The binder, an antibody Fv, covers a mostly helical surface of its target, a tail assembly chaperone, where a strip of nonpolar side chains lies among histidines and charged residues.

Target: MTARAHNPRPGVVLEIIRERETQHAVWGEQNHPAGTGPDVMLLGTLSRFSNLRDVAKVHTDIKAHAGKVTFADILVEEVFEALAEEDPAKLRAELIQVAAVAAQWAEAIDRAEAAR

Starting design: VH: EVQLLESGGGLVQPGGSLRLSCAASGFISSLDYLSWVRQAPGKGLEWVSSIIDVLRSTYYADSVKGRFTISRDNSKNTLYLQMNSLRAEDTAVYYCARFPLDYKNPEKESVVWGQGTTVTVSS VL: QAVLTQPASLSASPGASASLTCTLRSGDSVGGLHFYWYQQKPGSPPQYLLRYQSDSDKQQGSGVPSRFSGSKDASANAGILLISGLQSEDEADYYCMIWEDYDQVFGGGTKLTVL

This is the structural model for those sequences.
């Protein structure tokens, strides 16, 4: 017996699509270097993306074990996992995960608002 | 597979000092939560101190703050507990333990305890 | 009030089940907490049994029989260790543990006697 497949929430996904359309209308197709990698420095600081990834991961991990993890914690970890990645295929997968967490958080806000 | 072995226990007078060591065999990640946990004779387990290397952070039970210092030497793969101003109530078996806290992959590694080392604080 | 409270002792017959509780102080909630359970026999270090947050987020310790399982009782504000099919070697002290922020907190332990 297979579990019923998860159906994405069309409302948030459609809003993301519309935002991409708006961005394209303003900026057109954009092609920039990734600027990612384990040794890349955040805003020219002394902290490497790999270090920030590891800090965010442990912070999120222990908060999860304490039952206190937040969407903000999860998003921060996903962002630095992407920023520390230099392989284009892996970077693409990490960026999809960043987008998915943002969408999940927006859906949670909608559910909380509907329950008032 | 990780194994932990404590040493440095012994008999010491109140007000004295002692340094415990916990030697690890196998890999200990800078992301791991490493702890000292003690057990007084006939009593339960009591958390003493922890360190998370990547955060450069140390944590202490209120009963030992200002007296005990946890540290780690990565070149020796060893965890330490410096115990100062010892009191009779610090008498216990001291264990070290490793907690691999990966909430995304919780089945990957397991909690490991050492064998313990005995500290006796007595006149 | 202690953060975690466990009954000091519990007795049960071979082949029966034992339900060991680990109760949070009033004002705290089991919520999304991860409960860790350890077994300790006389003269030995603690041994990791299992971790339980939910049926979809749990871990059995290496070599720990499936007759050991975790759960929660939200109405009792407690984590639960269930040992079914009790055997004489299950006679031991059992501790629960949680994280409170970056600190660890242990319960006082329950001595299980199998008679």

HC and LC mark residues of the binder's heavy and light chains, and unprefixed residues belong to the target. Numbering runs sequentially along each chain and follows no antibody scheme. Every structure and outcome here is predicted, not measured.

At the start, the heavy chain covers target residues from D54 to H65 and reaches E78 and E81, while the light chain gathers around H65, A66 and K68. Each trial mutates the reference, the best design so far, and is compared with it.

## Trial 1

HC Y33M replaces a CDR-H1 tyrosine that rests on I62, and HC K108R changes a CDR-H3 lysine with no lasting target contact. The calculation disfavors the pair. The resulting pose is uncertain, so contacts cannot explain why, although the lost aromatic ring is one possibility.

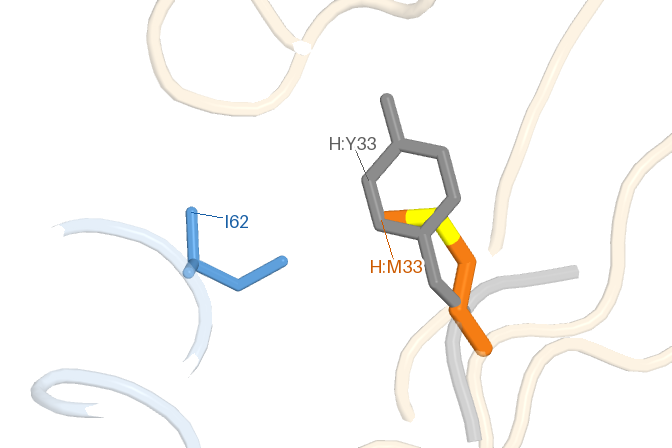
HC Y33M beside target I62, with the old side chain gray, the new one orange and the target residue blue. Here and below, any dashes link polar atoms that lie close in one sampled model; the text goes by what most predictions agree on, which may be fewer bonds.

## Trial 2

HC L55G removes a CDR-H2 side chain lying against V55 and V58, while HC L101K replaces a CDR-H3 leucine against I62 and H65. This variant is strongly disfavored. No reliable pose emerges, but giving up both leucines plausibly leaves the nonpolar strip poorly covered.

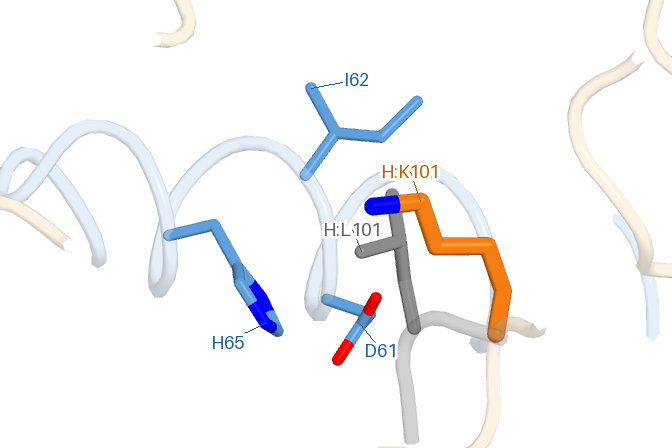
HC L101K with target D61, I62 and H65.

## Trial 3

HC I52T alters a CDR-H2 contact with V58. HC Y103R replaces a CDR-H3 tyrosine that lies along T60, D61 and A64, with a backbone hydrogen bond to D61. The pair is favored and becomes the reference.

HC R103 keeps that bond and adds salt bridges to D61 and E77. HC T52 only grazes I62, and HC V54 picks up V55. Charge pairing is the likely benefit, though neither mutation is tested alone.

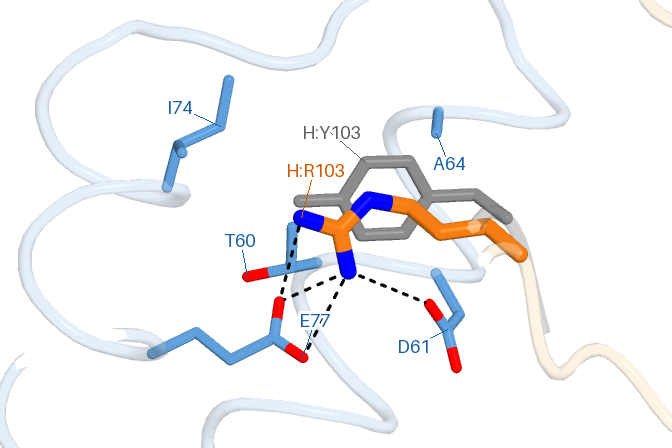
HC Y103R with target T60, D61, A64, I74 and E77.

## Trial 4

HC T52E puts an acid where threonine grazes I62. LC H34W enlarges a CDR-L1 histidine that touches H65 and bonds to it backbone to backbone. The result is disfavored.

HC E52 meets V58 and LC W34 keeps the H65 contacts, but HC L55 loses V58 and HC L101 loses I62. Either a charge on the nonpolar strip or the bulkier ring may disturb neighboring packing.

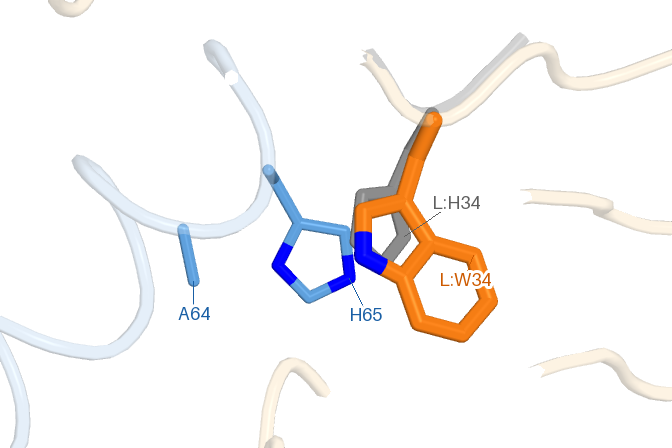
LC H34W with target A64 and H65.

## Trial 5

HC L101K replaces the leucine on I62 and H65. HC D102Y removes an aspartate that forms a salt bridge with K57 but sits near the like-charged D61. The calculation disfavors these mutations.

HC K101 now lies against K57, which HC L31 no longer touches. HC Y102 contacts D61, A64 and H65, with a backbone hydrogen bond to D61. These gains apparently fail to repay the lost salt bridge and leucine packing.

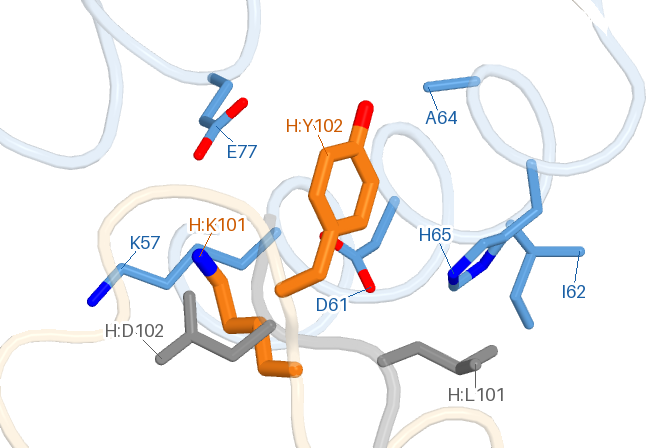
HC D102Y and HC L101K with target K57, D61, I62, A64 and H65.

## Trial 6

HC L31V shortens a CDR-H1 leucine spanning D54, K57 and V58, and LC H34N replaces the histidine against H65. The pair is strongly disfavored.

HC V31 falls short of K57, while LC N34 holds H65 and adds a hydrogen bond to the A64 backbone. The shorter reach may matter, but such modest changes do not explain so large a drop.

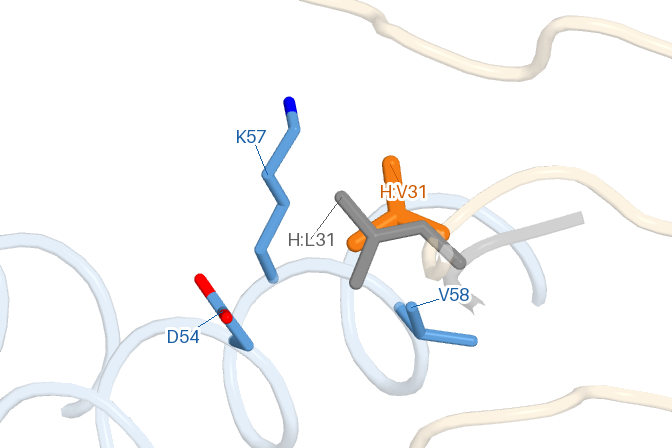
HC L31V with target D54, K57 and V58.

## Trial 7

HC D102R reverses the charge paired with K57. LC Y102I replaces a CDR-L3 tyrosine that hydrogen-bonds to H59 and touches I62. The variant is disfavored.

HC R102 merely brushes D61, and LC I102 keeps I62 without the H59 bond. HC R103 trades its D61 salt bridge for one with E78. Losing the polar links to K57 and H59 is a likely cost.

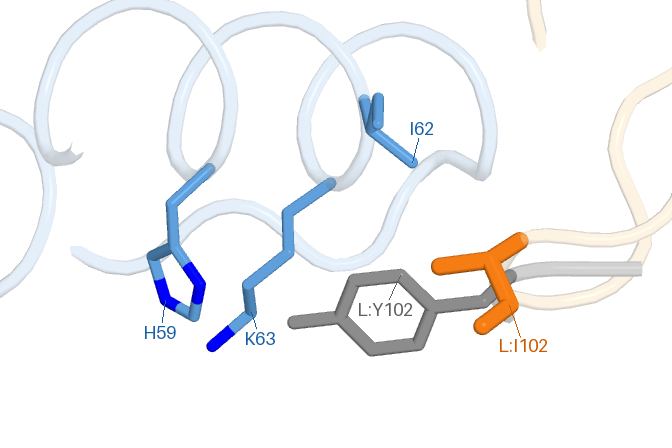
LC Y102I with target H59, I62 and K63.

## Trial 8

HC T52I restores isoleucine where threonine skims I62, and LC D57N neutralizes a CDR-L2 aspartate with no stable target contact. The calculation favors this design, making it the reference.

HC I52 rests on V58 and I62, while LC N57 stays unengaged. Elsewhere, HC R103 gains A64 and HC E109 hydrogen-bonds to H65. Isoleucine probably suits the nonpolar strip better than threonine or glutamate, though LC D57N could contribute indirectly.

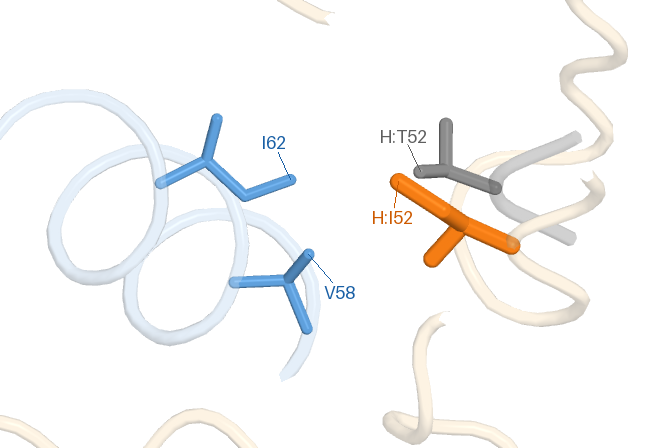
HC T52I with target V58 and I62.

## Trial 9

HC R103Q neutralizes the arginine bridging D61 and E77. LC H34I replaces the histidine on H65, which in this reference also bonds to the A64 backbone. Together they are disfavored.

HC Q103 touches D61 and hydrogen-bonds to H65, but the salt bridges are gone. LC I34 keeps H65 and loses A64, and the HC E109 bond disappears. The missing positive charge is a plausible cause, although the isoleucine may share the cost.

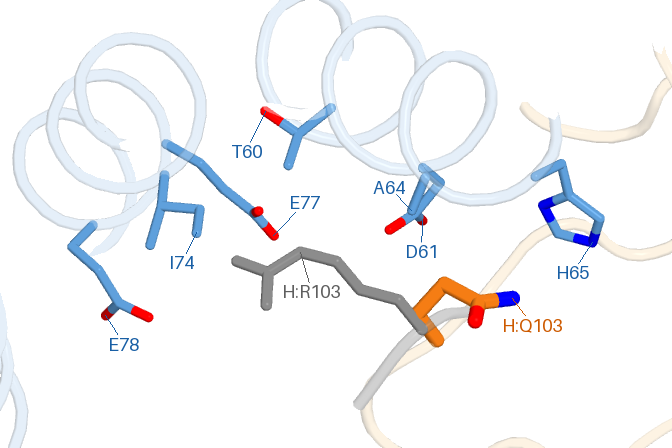
HC R103Q with target T60, D61, A64, H65 and E77.

## Trial 10

HC V54F enlarges a CDR-H2 valine lying on D54 and V58, and LC H34L replaces the histidine at A64 and H65. The calculation strongly disfavors the combination. The binder cannot be placed reliably, so crowding by the phenyl ring or a poor leucine fit remains conjecture.

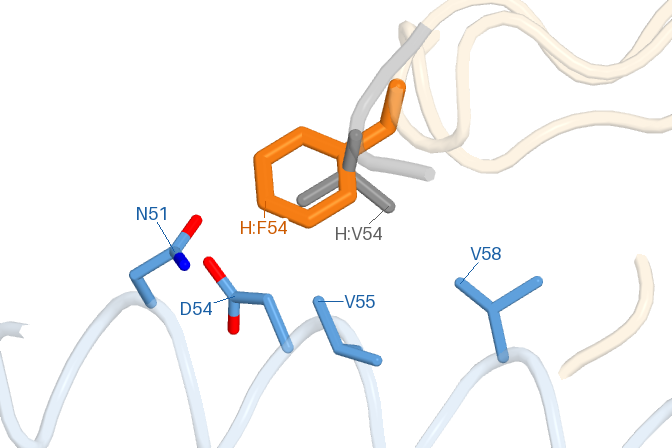
HC V54F with target N51, D54, V55 and V58.

## Trial 11

HC D102L removes the acid paired with K57, while LC W99T shrinks a CDR-L3 tryptophan against A66. This design is strongly disfavored, and it yields no dependable pose. Leucine cannot form a salt bridge and threonine cannot fill a tryptophan's space, so either may be responsible.

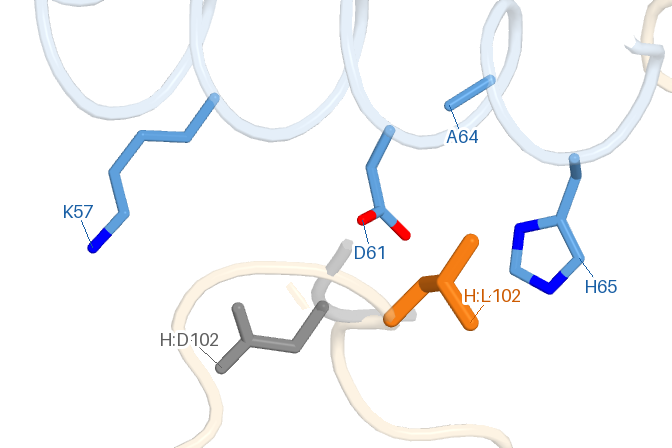
HC D102L with target K57, D61, A64 and H65.

## Trial 12

HC Y33N replaces a tyrosine now only glancing off I62, and HC D102R puts a positive charge in place of K57's acidic partner. The outcome is strongly disfavored.

HC N33 makes no lasting contact, and HC R102 just skims D61 and H65. The salt bridge from HC R103 to D61 and the HC E109 bond also vanish. Disrupted charge pairing probably hurts, and the tyrosine may have a role in supporting nearby loops.

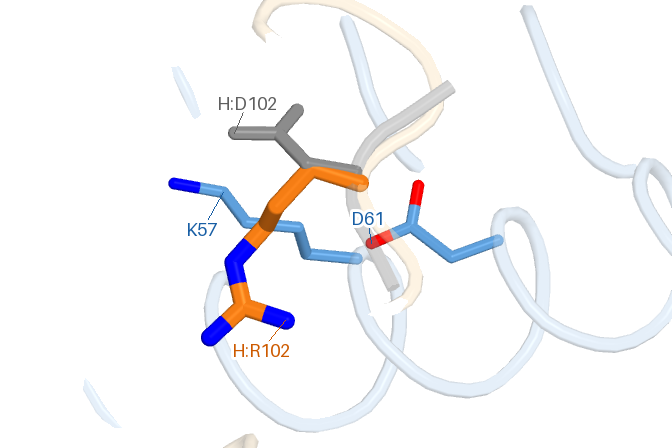
HC D102R with target K57 and D61.

## Trial 13

HC L55V trims the leucine on V55 and V58. LC D101Q neutralizes a CDR-L3 aspartate paired with K68. The calculation disfavors the change.

HC V55 keeps its partners, although HC V54 loses V58. LC Q101 makes only faint contact with I62 and A66. The lost K68 salt bridge and looser packing are both reasonable explanations.

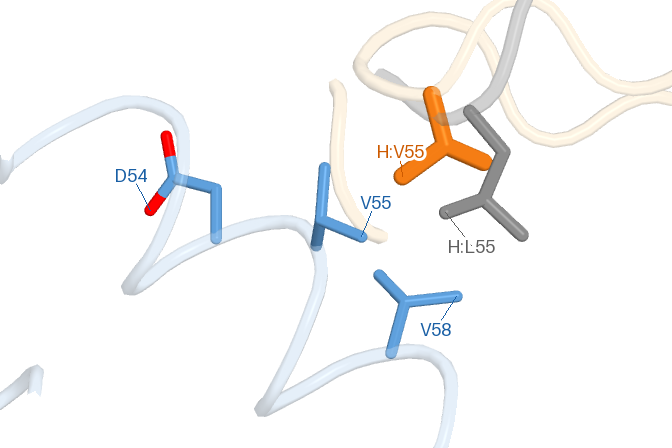
HC L55V with target D54, V55 and V58.

## Trial 14

HC P100K replaces a CDR-H3 proline with no persistent target contact. LC H34A cuts back the histidine that touches H65 and bonds to the A64 backbone. The pair is favored and carried forward.

HC K100 stays off the target, while LC A34 loses A64 but keeps its packing and backbone bond with H65. LC R51, a framework residue, now hydrogen-bonds to H65 in place of LC Y36. HC L101 gains contact with D61 as HC R103 loses its salt bridge there. Alanine may make room around H65, or removing proline may relax CDR-H3, and the trial cannot separate these effects.

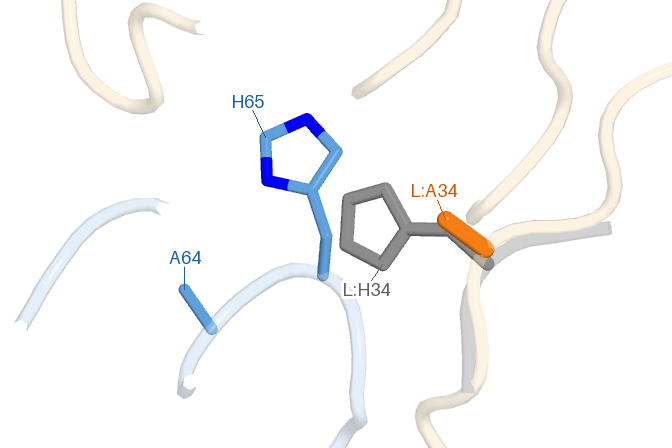
LC H34A with target A64 and H65.

## The final design

The best design overall comes from trial 14 and carries HC P100K, HC Y103R, LC H34A and LC D57N. The calculation strongly favors it over the start and predicts its interface with confidence.

Final design: VH: EVQLLESGGGLVQPGGSLRLSCAASGFISSLDYLSWVRQAPGKGLEWVSSIIDVLRSTYYADSVKGRFTISRDNSKNTLYLQMNSLRAEDTAVYYCARFKLDRKNPEKESVVWGQGTTVTVSS VL: QAVLTQPASLSASPGASASLTCTLRSGDSVGGLAFYWYQQKPGSPPQYLLRYQSDSNKQQGSGVPSRFSGSKDASANAGILLISGLQSEDEADYYCMIWEDYDQVFGGGTKLTVL

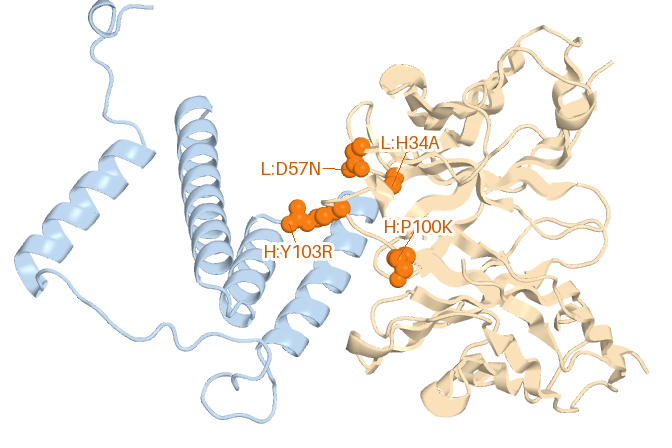
The final complex, with the target pale blue, the binder pale orange and side chains that differ from the start as orange spheres.

## What this target wants

Because the mutations come in pairs, preferences at single positions are inferences. The predictions favor aliphatic side chains over V55, V58 and I62, supplied by HC L31, HC I52, HC V54, HC L55 and HC L101. Around that strip they favor opposite charges: HC D102 with K57, HC R103 with E77, HC K104 with E78 and E81, and LC D101 with K68.

At H65, the favored arrangement is a small LC A34 bonding through its backbone, aromatic LC Y36 and LC W99 alongside, and hydrogen bonds from LC R51 and HC E109. LC Y102 offers a polar aromatic side chain to H59 and I62.

The predictions argue against shortening or charging the aliphatic contacts, adding bulk at HC 54 or LC 34, stripping the rings from HC Y33, LC W99 or LC Y102, and neutralizing or reversing the paired charges.